An aspartate on a helix of PqqA binding protein marked one end of the binding site, its charge set among hydrophobic side chains. From there the site ran past the start of another helix to a set of strands. The binder was an antibody Fv.

Target: MTQNFNLEQKIALRVGHRIQWEEAQQAHVLLFPEGMIKLNESAAEILKRCDGSKTGAQIIEELSADYPDVDLTQDVLLFLADAQEKSWIDVVRAT

Starting design: VH: QVQLQQSGAELVRPGTSVKMSCKAAGYGSRFFSFGWIKQRPGHGLEWIGDIDPLLGKPNYNEKFKVKATLTADTSSVTAYMQLSSLTSEDSAIYYCTREFDFGSDYWGQGTLVTVSA VL: DIVMTQSPSSLAMSVGQKVTLSCKSSQSLGEIYRGFDPIAWYQQKPGQSPKMLVYFARFRESGVPDRFIGSGSGTDFTLTISSVQAEDLADYFCQQELGKVQTFGAGTKLELK

Co-folded model of the target and the binder:
């Protein structure tokens, strides 16, 4: 991944995907029509913010506020790239 | 691409403790959990637990809850496992893994622990 | 804990033969995850770390040859190697992640005849 992920693009879960807490798994899960994926809690924090209203830069800024001693930029970009490759998220088309 | 670099082999005596490390390098991310897996010859693979390196929250297989202690250092993206009260049953290769979706898609090279009187 | 039972425990094959490895779970894995059953298959060559071959019962990990075919649902899962190659000689493990505790099968050793 040598090109910058465009941090000014808004990011949303792919249509039909949502996040919820699953008591049986004691974890947040990513739900979609064909099934679900158990998430660790840090991954859930990124995906909860993929609601179509926030850019990658805004997601990084919000998460970094909770962890001021750590630069999370690369971590979030790598997570988003992997999630996009797995078709969990889409970039919202610009107008 | 994630690279998991584990600490070197340990030769230790019964009744002592050992602490091993697993460092995410390259494109490692604090948003992936580290899993820990024990392998003894003839005993297959046993999942010990995992830890979220950002939140520091471990999950344990009940079988290992007393034996193993999982910690992480968020700044260095390094996971640690300490094994206590060592016996010959603890002689094994211990793998760390990346857990993201289903299964463990990246594995460290393993840490060999030999418990010998 | 969910018990994963693999069979056979070992198998000797000639290059080019088709092999089918079995993994059975003690409870259904598929009721919540229809089509995405939470099972993975791993290959471990001597002296190496395990390598993921298949996830969600049937999807090949990137770089895994087409000859590795995962299938099954519910309690019965298979890994098929359509034409065994010399480099496929290894131990093979299945793993479930439906329960709180992940568990592995005991493995199948594939040897060259």
């Amino acid at each position: 991944m040598t090109q910058n992920f465009n941090l000014e693009q808004k990011i949303a879960l792919r249509v039909g995907h949502r996040i919820q807490w699953e008591e049986a798994q004691q974890a947040h899960v990513l739900l979609f029509p064909e099934g679900m994926i158990k998430l660790n809690e840090s991954a859930a924090e990124i995906l909860k913010r993929c609601d179509g209203s926030k850019t990658g830069a805004q997601i990084i800024e919000e998460l970094s506020a909770d962890y001021p001693d750590v630069d999370l930029t690369q971590d979030v970009l790598l997570f988003l790239a992997d999630a996009q490759e797995k078709s969990w998220i889409d970039v919202v088309r610009a107008t | 691409q994630v690279q998991l670099q584990q600490s070197g082999a340990e030769l230790v005596r019964p009744g002592t403790s050992v602490k091993m490390s697993c460092k995410a390098a390259g494109y490692g991310s604090r948003f992936f959990s580290f899993g820990w897996i024990k392998q003894r010859p003839g005993h297959g693979l046993e999942w010990i637990g995992d830890i979220d390196p950002l939140l520091g929250k471990p999950n344990y297989n009940e079988k290992f809850k007393v034996k193993a202690t999982l910690t992480a250092d968020t700044s260095s993206v390094t996971a640690y496992m300490q094994l206590s009260s060592l016996t010959s049953e603890d002689s094994a290769i211990y793998y760390c893994t990346r857990e993201f979706d289903f299964g463990s898609d990246y594995w460290g090279q393993g840490t060999l622990v030999t418990v010998s009187a | 804990d969910i018990v994963m039972t693999q069979s056979p425990s070992s198998l000797a094959m000639s290059v080019g033969q088709k092999v089918t490895l079995s993994c059975k779970s003690s409870q259904s894995l598929g009721e919540i995850y229809r089509g995405f059953d939470p099972i993975a298959w791993y290959q471990q060559k001597p002296g190496q770390s395990p390598k993921m071959l298949v996830y969600f019962a049937r999807f090949r990990e990137s770089g895994v040859p087409d000859r590795f075919i995962g299938s099954g649902s519910g309690t019965d899962f298979t890994l098929t190697i359509s034409s065994v190659q010399a480099e496929d000689l290894a131990d093979y493990f299945c793993q479930q992640e439906l329960g709180k505790v992940q568990t592995f099968g005991a493995g199948t050793k594939l040897e060259l005849k």

All structures were computed, and each effect on binding was judged from a model's assessment of the interface, not measured. Numbering is sequential along each chain. HC and LC mark heavy- and light-chain residues, and unprefixed residues are the target's.

Initially, that aspartate, D75, formed a salt bridge with HC R30, while HC F31 lay among I46, L72, V76 and F79. Each variant was made from, and compared with, the best design so far, called the parent.

## Variant 1

HC R30V/L54N/F100L was a much poorer predicted binder. It removed the charge paired with D75, a leucine against S42 and Y67, and a ring against F79 and W88. No reliable pose emerged to show which loss mattered.

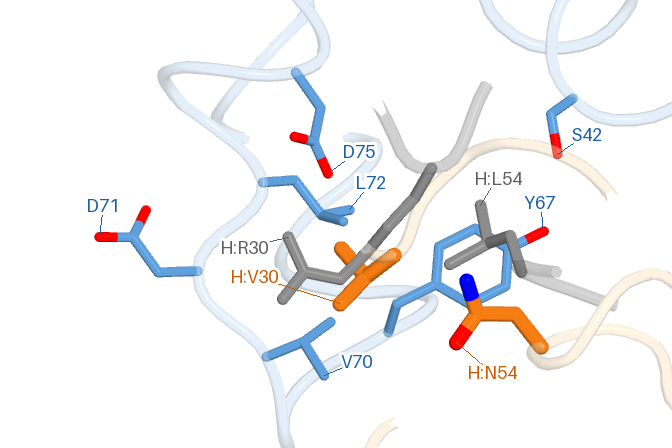
HC R30V/L54N near S42, Y67 and D75, with old side chains gray, new ones orange and target residues blue. Dashes in these pictures mark polar contacts in a single prediction; the text counts only contacts that most of the models share.

## Variant 2

HC F31Y/S33H with LC E97Q was predicted to impair binding. The variant could not be placed confidently. A hydroxyl may have suited the hydrophobic surroundings of HC F31 poorly, and histidine may have crowded N40, the hydrogen-bond partner of HC S33.

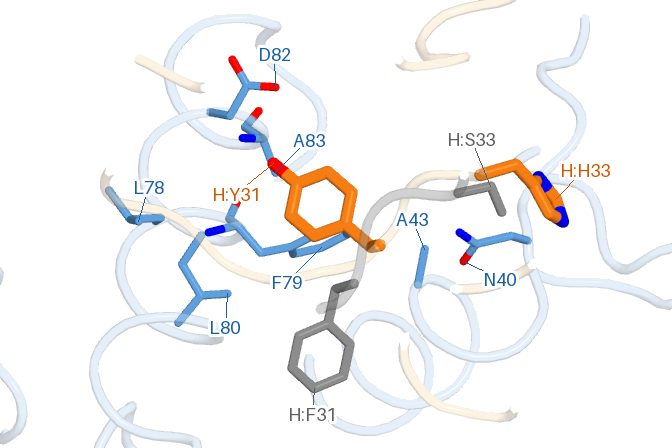
HC F31Y/S33H laid onto the parent's pose, near N40, F79 and D82.

## Variant 3

HC S29T with LC G99A left predicted binding about the same. Threonine lost the serine's hydrogen bond to the D75 backbone, and alanine only grazed A24 and Q25. A new salt bridge between LC E97 and K38 may have compensated. The parent was kept.

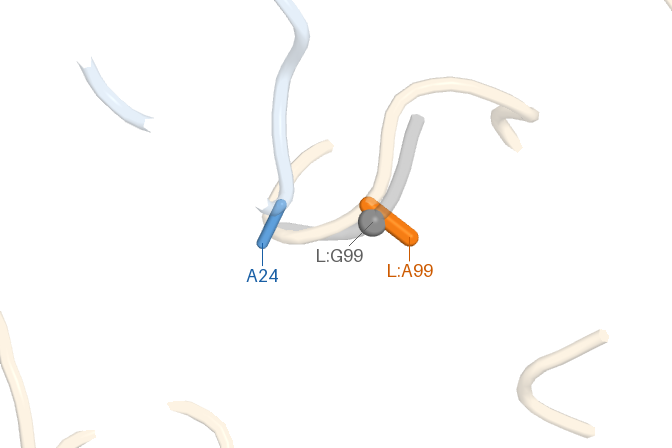
LC G99A near A24, with the parent laid onto the new pose.

## Variant 4

LC F36L/F56Y/G99S was a comparable predicted binder and was not retained. Leucine lay against E34 and G35 instead of F32 and E34, tyrosine traded packing on I37 for a hydrogen bond to the target's M36 backbone, and serine made little contact. These exchanges apparently balanced out.

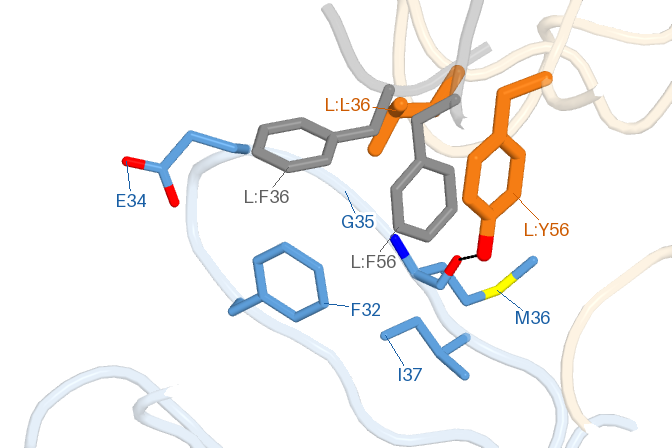
LC F36L/F56Y beside target residues F32, E34, M36 and I37.

## Variant 5

HC S29D/S33R with LC L98V gave a poorer predicted binder. Its pose was uncertain, but aspartate may have repelled D75, which HC S29 had contacted, and arginine may have been too large beside N40.

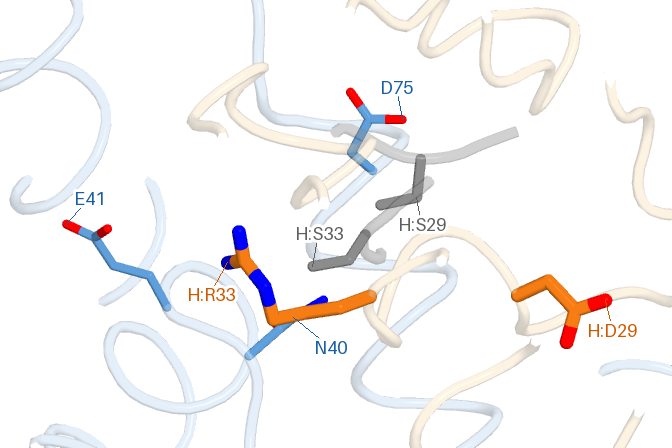
HC S29D/S33R near N40, E41 and D75.

## Variant 6

HC G28T/D101N with LC F36M was predicted to improve binding and became the parent. In CDR-H3, HC D101 had rested against K86 and W88. In a shifted pose, asparagine instead hydrogen-bonded to the target backbone at M36 and K38. Unlike a carboxylate, its amide can donate hydrogen bonds, which plausibly suited this strand, though no replacement was isolated. LC M36 met the target's M36, HC T28 had no stable contact, and HC F31 gained packing on D82.

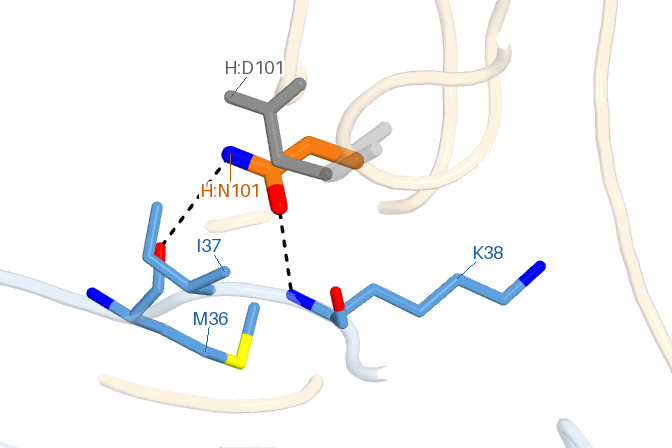
HC D101N beside target M36, I37 and K38, with the previous parent laid onto the new pose.

## Variant 7

HC S33Y with LC E97I was predicted to impair binding severely. Isoleucine could not keep the salt bridge from LC E97 to K38, and tyrosine added bulk near N40. Without a dependable pose, both explanations remained tentative.

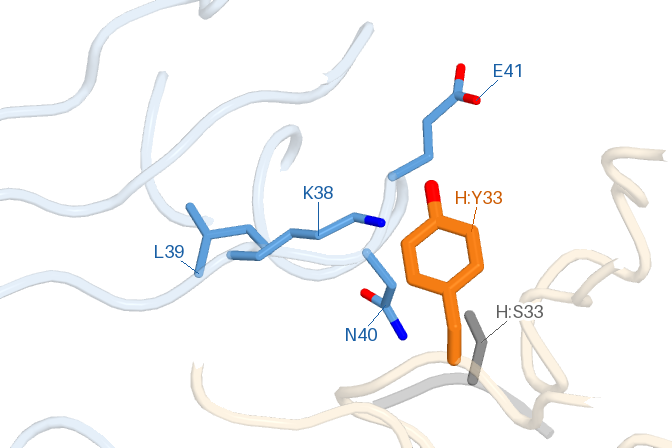
HC S33Y near K38, N40 and E41.

## Variant 8

HC F31N/N101M was a poorer predicted binder. The HC F31 ring had contacted F79, D82 and W88, whereas asparagine touched F79 and hydrogen-bonded to D82. Methionine lay on I37 without the former bonds to the strand backbone. The new contacts apparently did not repay these losses.

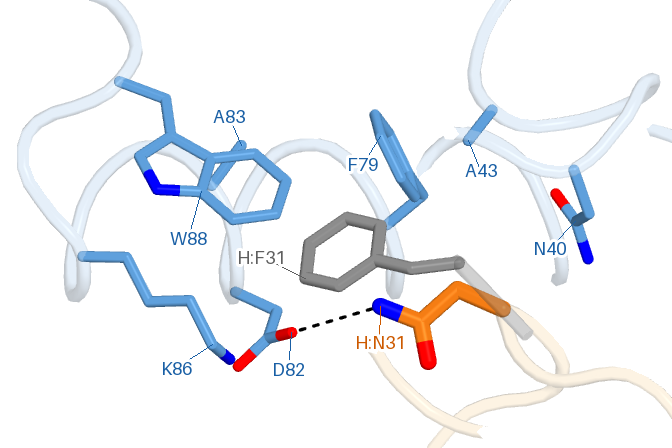
HC F31N near F79, D82 and W88.

## Variant 9

HC F100L/N101L was predicted to impair binding. HC F100 had only brushed I37, and its replacement found no lasting partner. As the pose moved, HC L101 settled against I37, L39 and W88, again suggesting that hydrophobic contact could not replace the asparagine's hydrogen bonds.

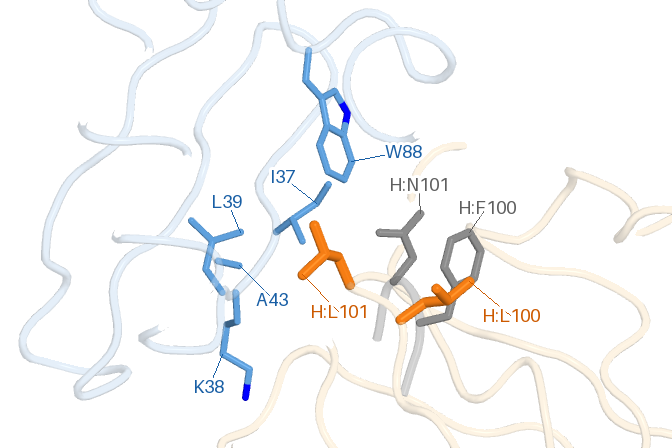
HC F100L/N101L near I37, L39 and W88, with the parent laid onto the new pose.

## Variant 10

HC R30H/S33G/F102N produced a much poorer predicted binder. Histidine exchanged the D75 salt bridge for a hydrogen bond, while glycine, like serine, hardly touched N40. Asparagine lost the packing of HC F102 on Q25 and K38, possibly contributing to an accompanying shift in pose.

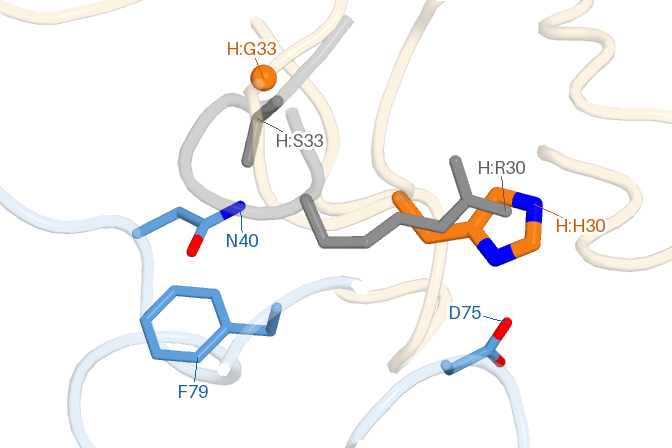
HC R30H/S33G near N40, D75 and F79.

## Variant 11

HC Y27R/R30K/F102L was a poorer predicted binder. In an altered pose, arginine reached L78 and lysine kept the D75 salt bridge, but leucine barely reached K38. Loss of the HC F102 ring, a broad surface for the long Q25 and K38 side chains, was a plausible cause.

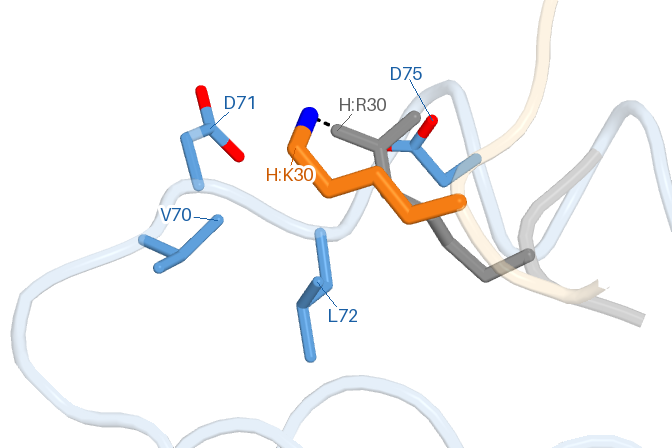
HC R30K near V70 and D75, with the parent laid onto the new pose.

## Variant 12

HC R30K/D52E/F102I was predicted to impair binding greatly. The pose moved, and although lysine still paired with D75, isoleucine made no stable contact. Glutamate preserved the CDR-H2 hydrogen bonds to S42, but its extra length brought negative charge close to E41, probably at a cost.

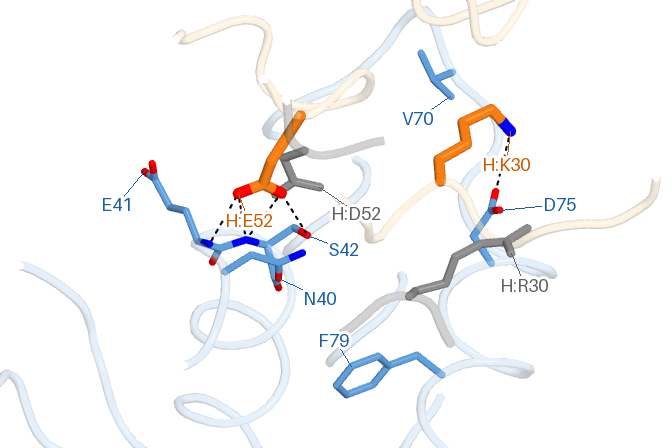
HC R30K/D52E near E41, S42 and D75.

## Variant 13

HC F31H/P53H was a far poorer predicted binder. HC H31 touched A43 and F79 but lacked the phenylalanine's contacts with D82 and W88, while HC H53 only skimmed D75. A polar ring may have suited the F79 patch badly. The bond from HC N101 to K38 also disappeared.

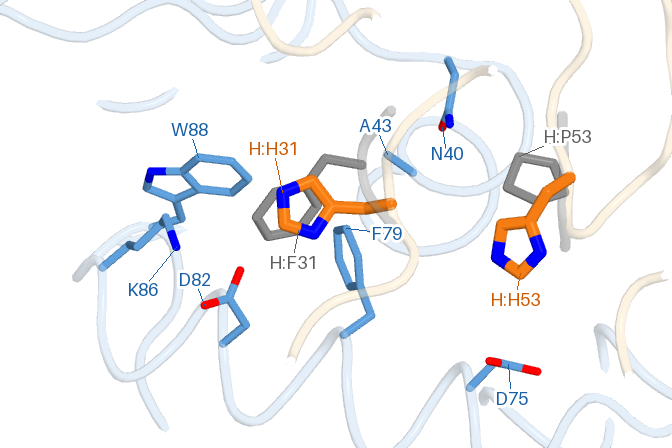
HC F31H/P53H near A43, D75, F79 and W88.

## Variant 14

HC S33V with LC Y33F/R34G was predicted to impair binding sharply. Valine packed against N40, but the pose changed and CDR-L1 lost hydrogen bonds from LC Y33 to the F32 backbone and from LC R34 to the P33 backbone. Phenylalanine kept only target M36, losing L31 and G35, so the tyrosine hydroxyl may have helped seat the ring.

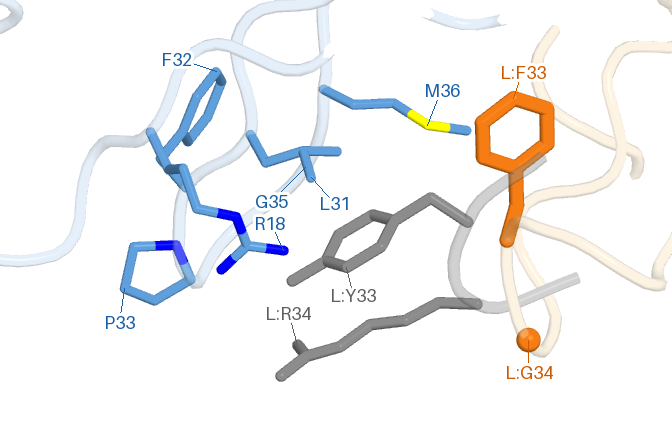
LC Y33F/R34G beside target residues L31, F32, P33 and M36.

## Variant 15

HC D52I with LC L98Y gave a poorer predicted binder. Isoleucine still touched S42 but could not accept its hydrogen bonds, a likely penalty. In the rearranged complex, LC Y98 bonded to K38 through its own backbone instead of resting on A24, and HC F31 left F79.

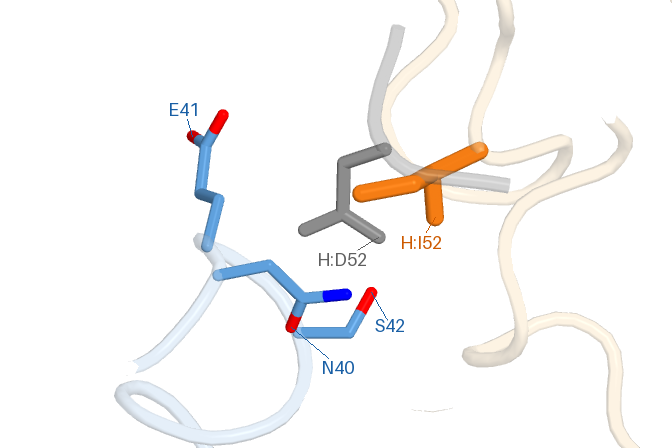
HC D52I beside N40, E41 and S42.

## Variant 16

HC R30Y with LC R34L was a better predicted binder and became the parent. Tyrosine lay against D75 without a salt bridge, and leucine gave up the hydrogen bond to P33, so neither arginine was indispensable. The LC E97 backbone gained a bond to Q25, but LC I32 lost its packing, and the contacts did not readily explain the improvement.

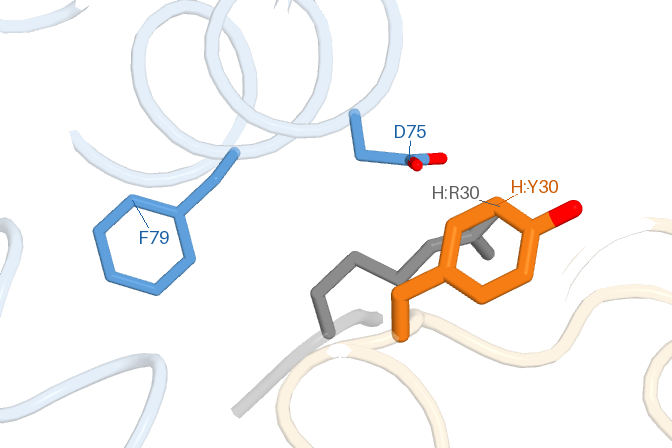
HC R30Y beside D75 and F79.

## Variant 17

HC Y27N/L54Q with LC F56L was predicted to impair binding substantially. Glutamine hydrogen-bonded to D75 but lost the packing of HC L54 on S42 and L72. HC Y27 had made little contact, and LC L56 still touched target M36. The lost packing may have mattered, as may the loss of bonds from HC N101 to K38 and LC Y33 to F32.

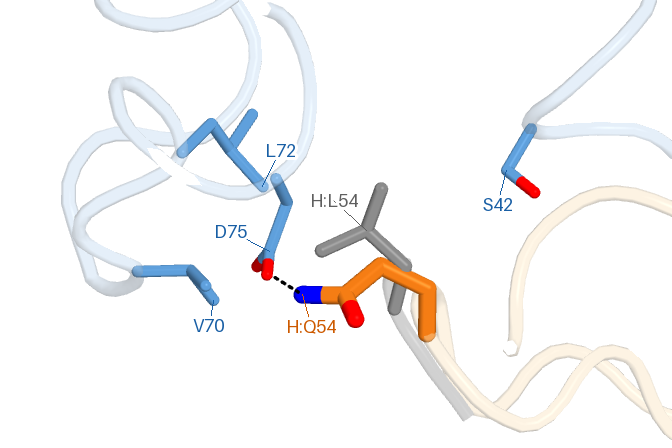
HC L54Q near S42, L72 and D75.

## Variant 18

HC Y30K with LC I32L/L98H was predicted to improve binding and was carried forward. Lysine restored the D75 salt bridge. LC L32 packed against target E22, Q25 and M36, where isoleucine had held no steady contact, and histidine kept the contact with A24. Both the charge pair and the added packing may have contributed.

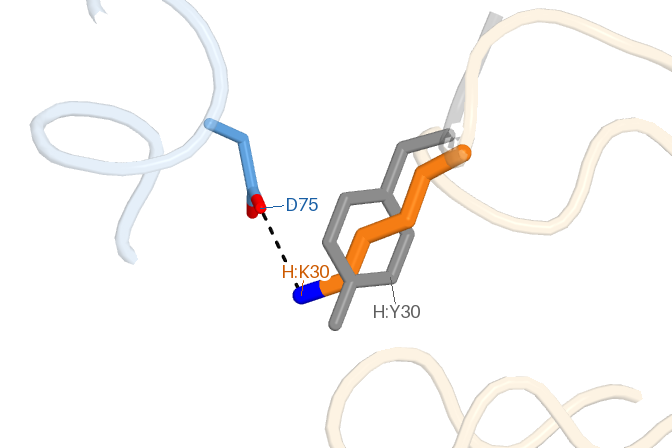
HC Y30K beside D75.

## Final design and target preferences

Variant 18 was the best overall and a far better predicted binder than the start, with a confidently modelled interface. It carried HC G28T/R30K/D101N and LC I32L/R34L/F36M/L98H.

Final design: VH: QVQLQQSGAELVRPGTSVKMSCKAAGYTSKFFSFGWIKQRPGHGLEWIGDIDPLLGKPNYNEKFKVKATLTADTSSVTAYMQLSSLTSEDSAIYYCTREFNFGSDYWGQGTLVTVSA VL: DIVMTQSPSSLAMSVGQKVTLSCKSSQSLGELYLGMDPIAWYQQKPGQSPKMLVYFARFRESGVPDRFIGSGSGTDFTLTISSVQAEDLADYFCQQEHGKVQTFGAGTKLELK

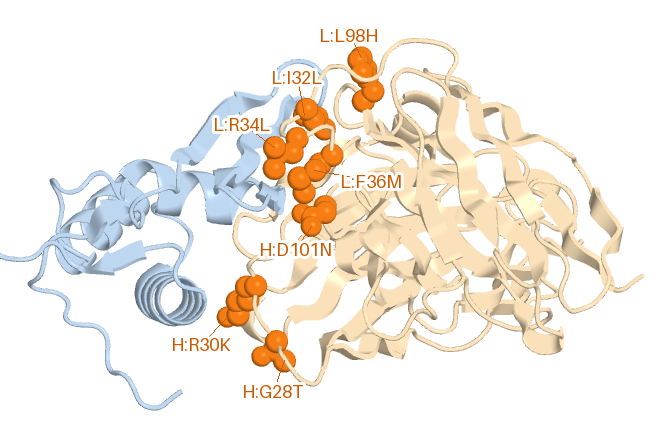
The final complex, with the target pale blue, the binder pale orange and side chains that differ from the start as orange spheres.

Because replacements came in groups, preferences at single positions remained inferences. On the helical side, the predictions favored phenylalanine at HC 31 against L78 and F79, leucine at HC 54 against L72, and a short hydrogen-bond acceptor, aspartate, at HC 52 for S42. Lysine at HC 30 complemented D75, although tyrosine was also accommodated.

Along the strands, they favored asparagine at HC 101 for backbone hydrogen bonding, an aromatic ring at HC 102 over Q25 and K38, leucine at LC 32 and tyrosine at LC 33 around target M36, and glutamate at LC 97 opposite K38. They disfavored designs that replaced the small HC S33 near N40, made HC 31 or HC 54 polar, made HC 101 hydrophobic, removed the HC 102 ring, or extended negative charge toward E41.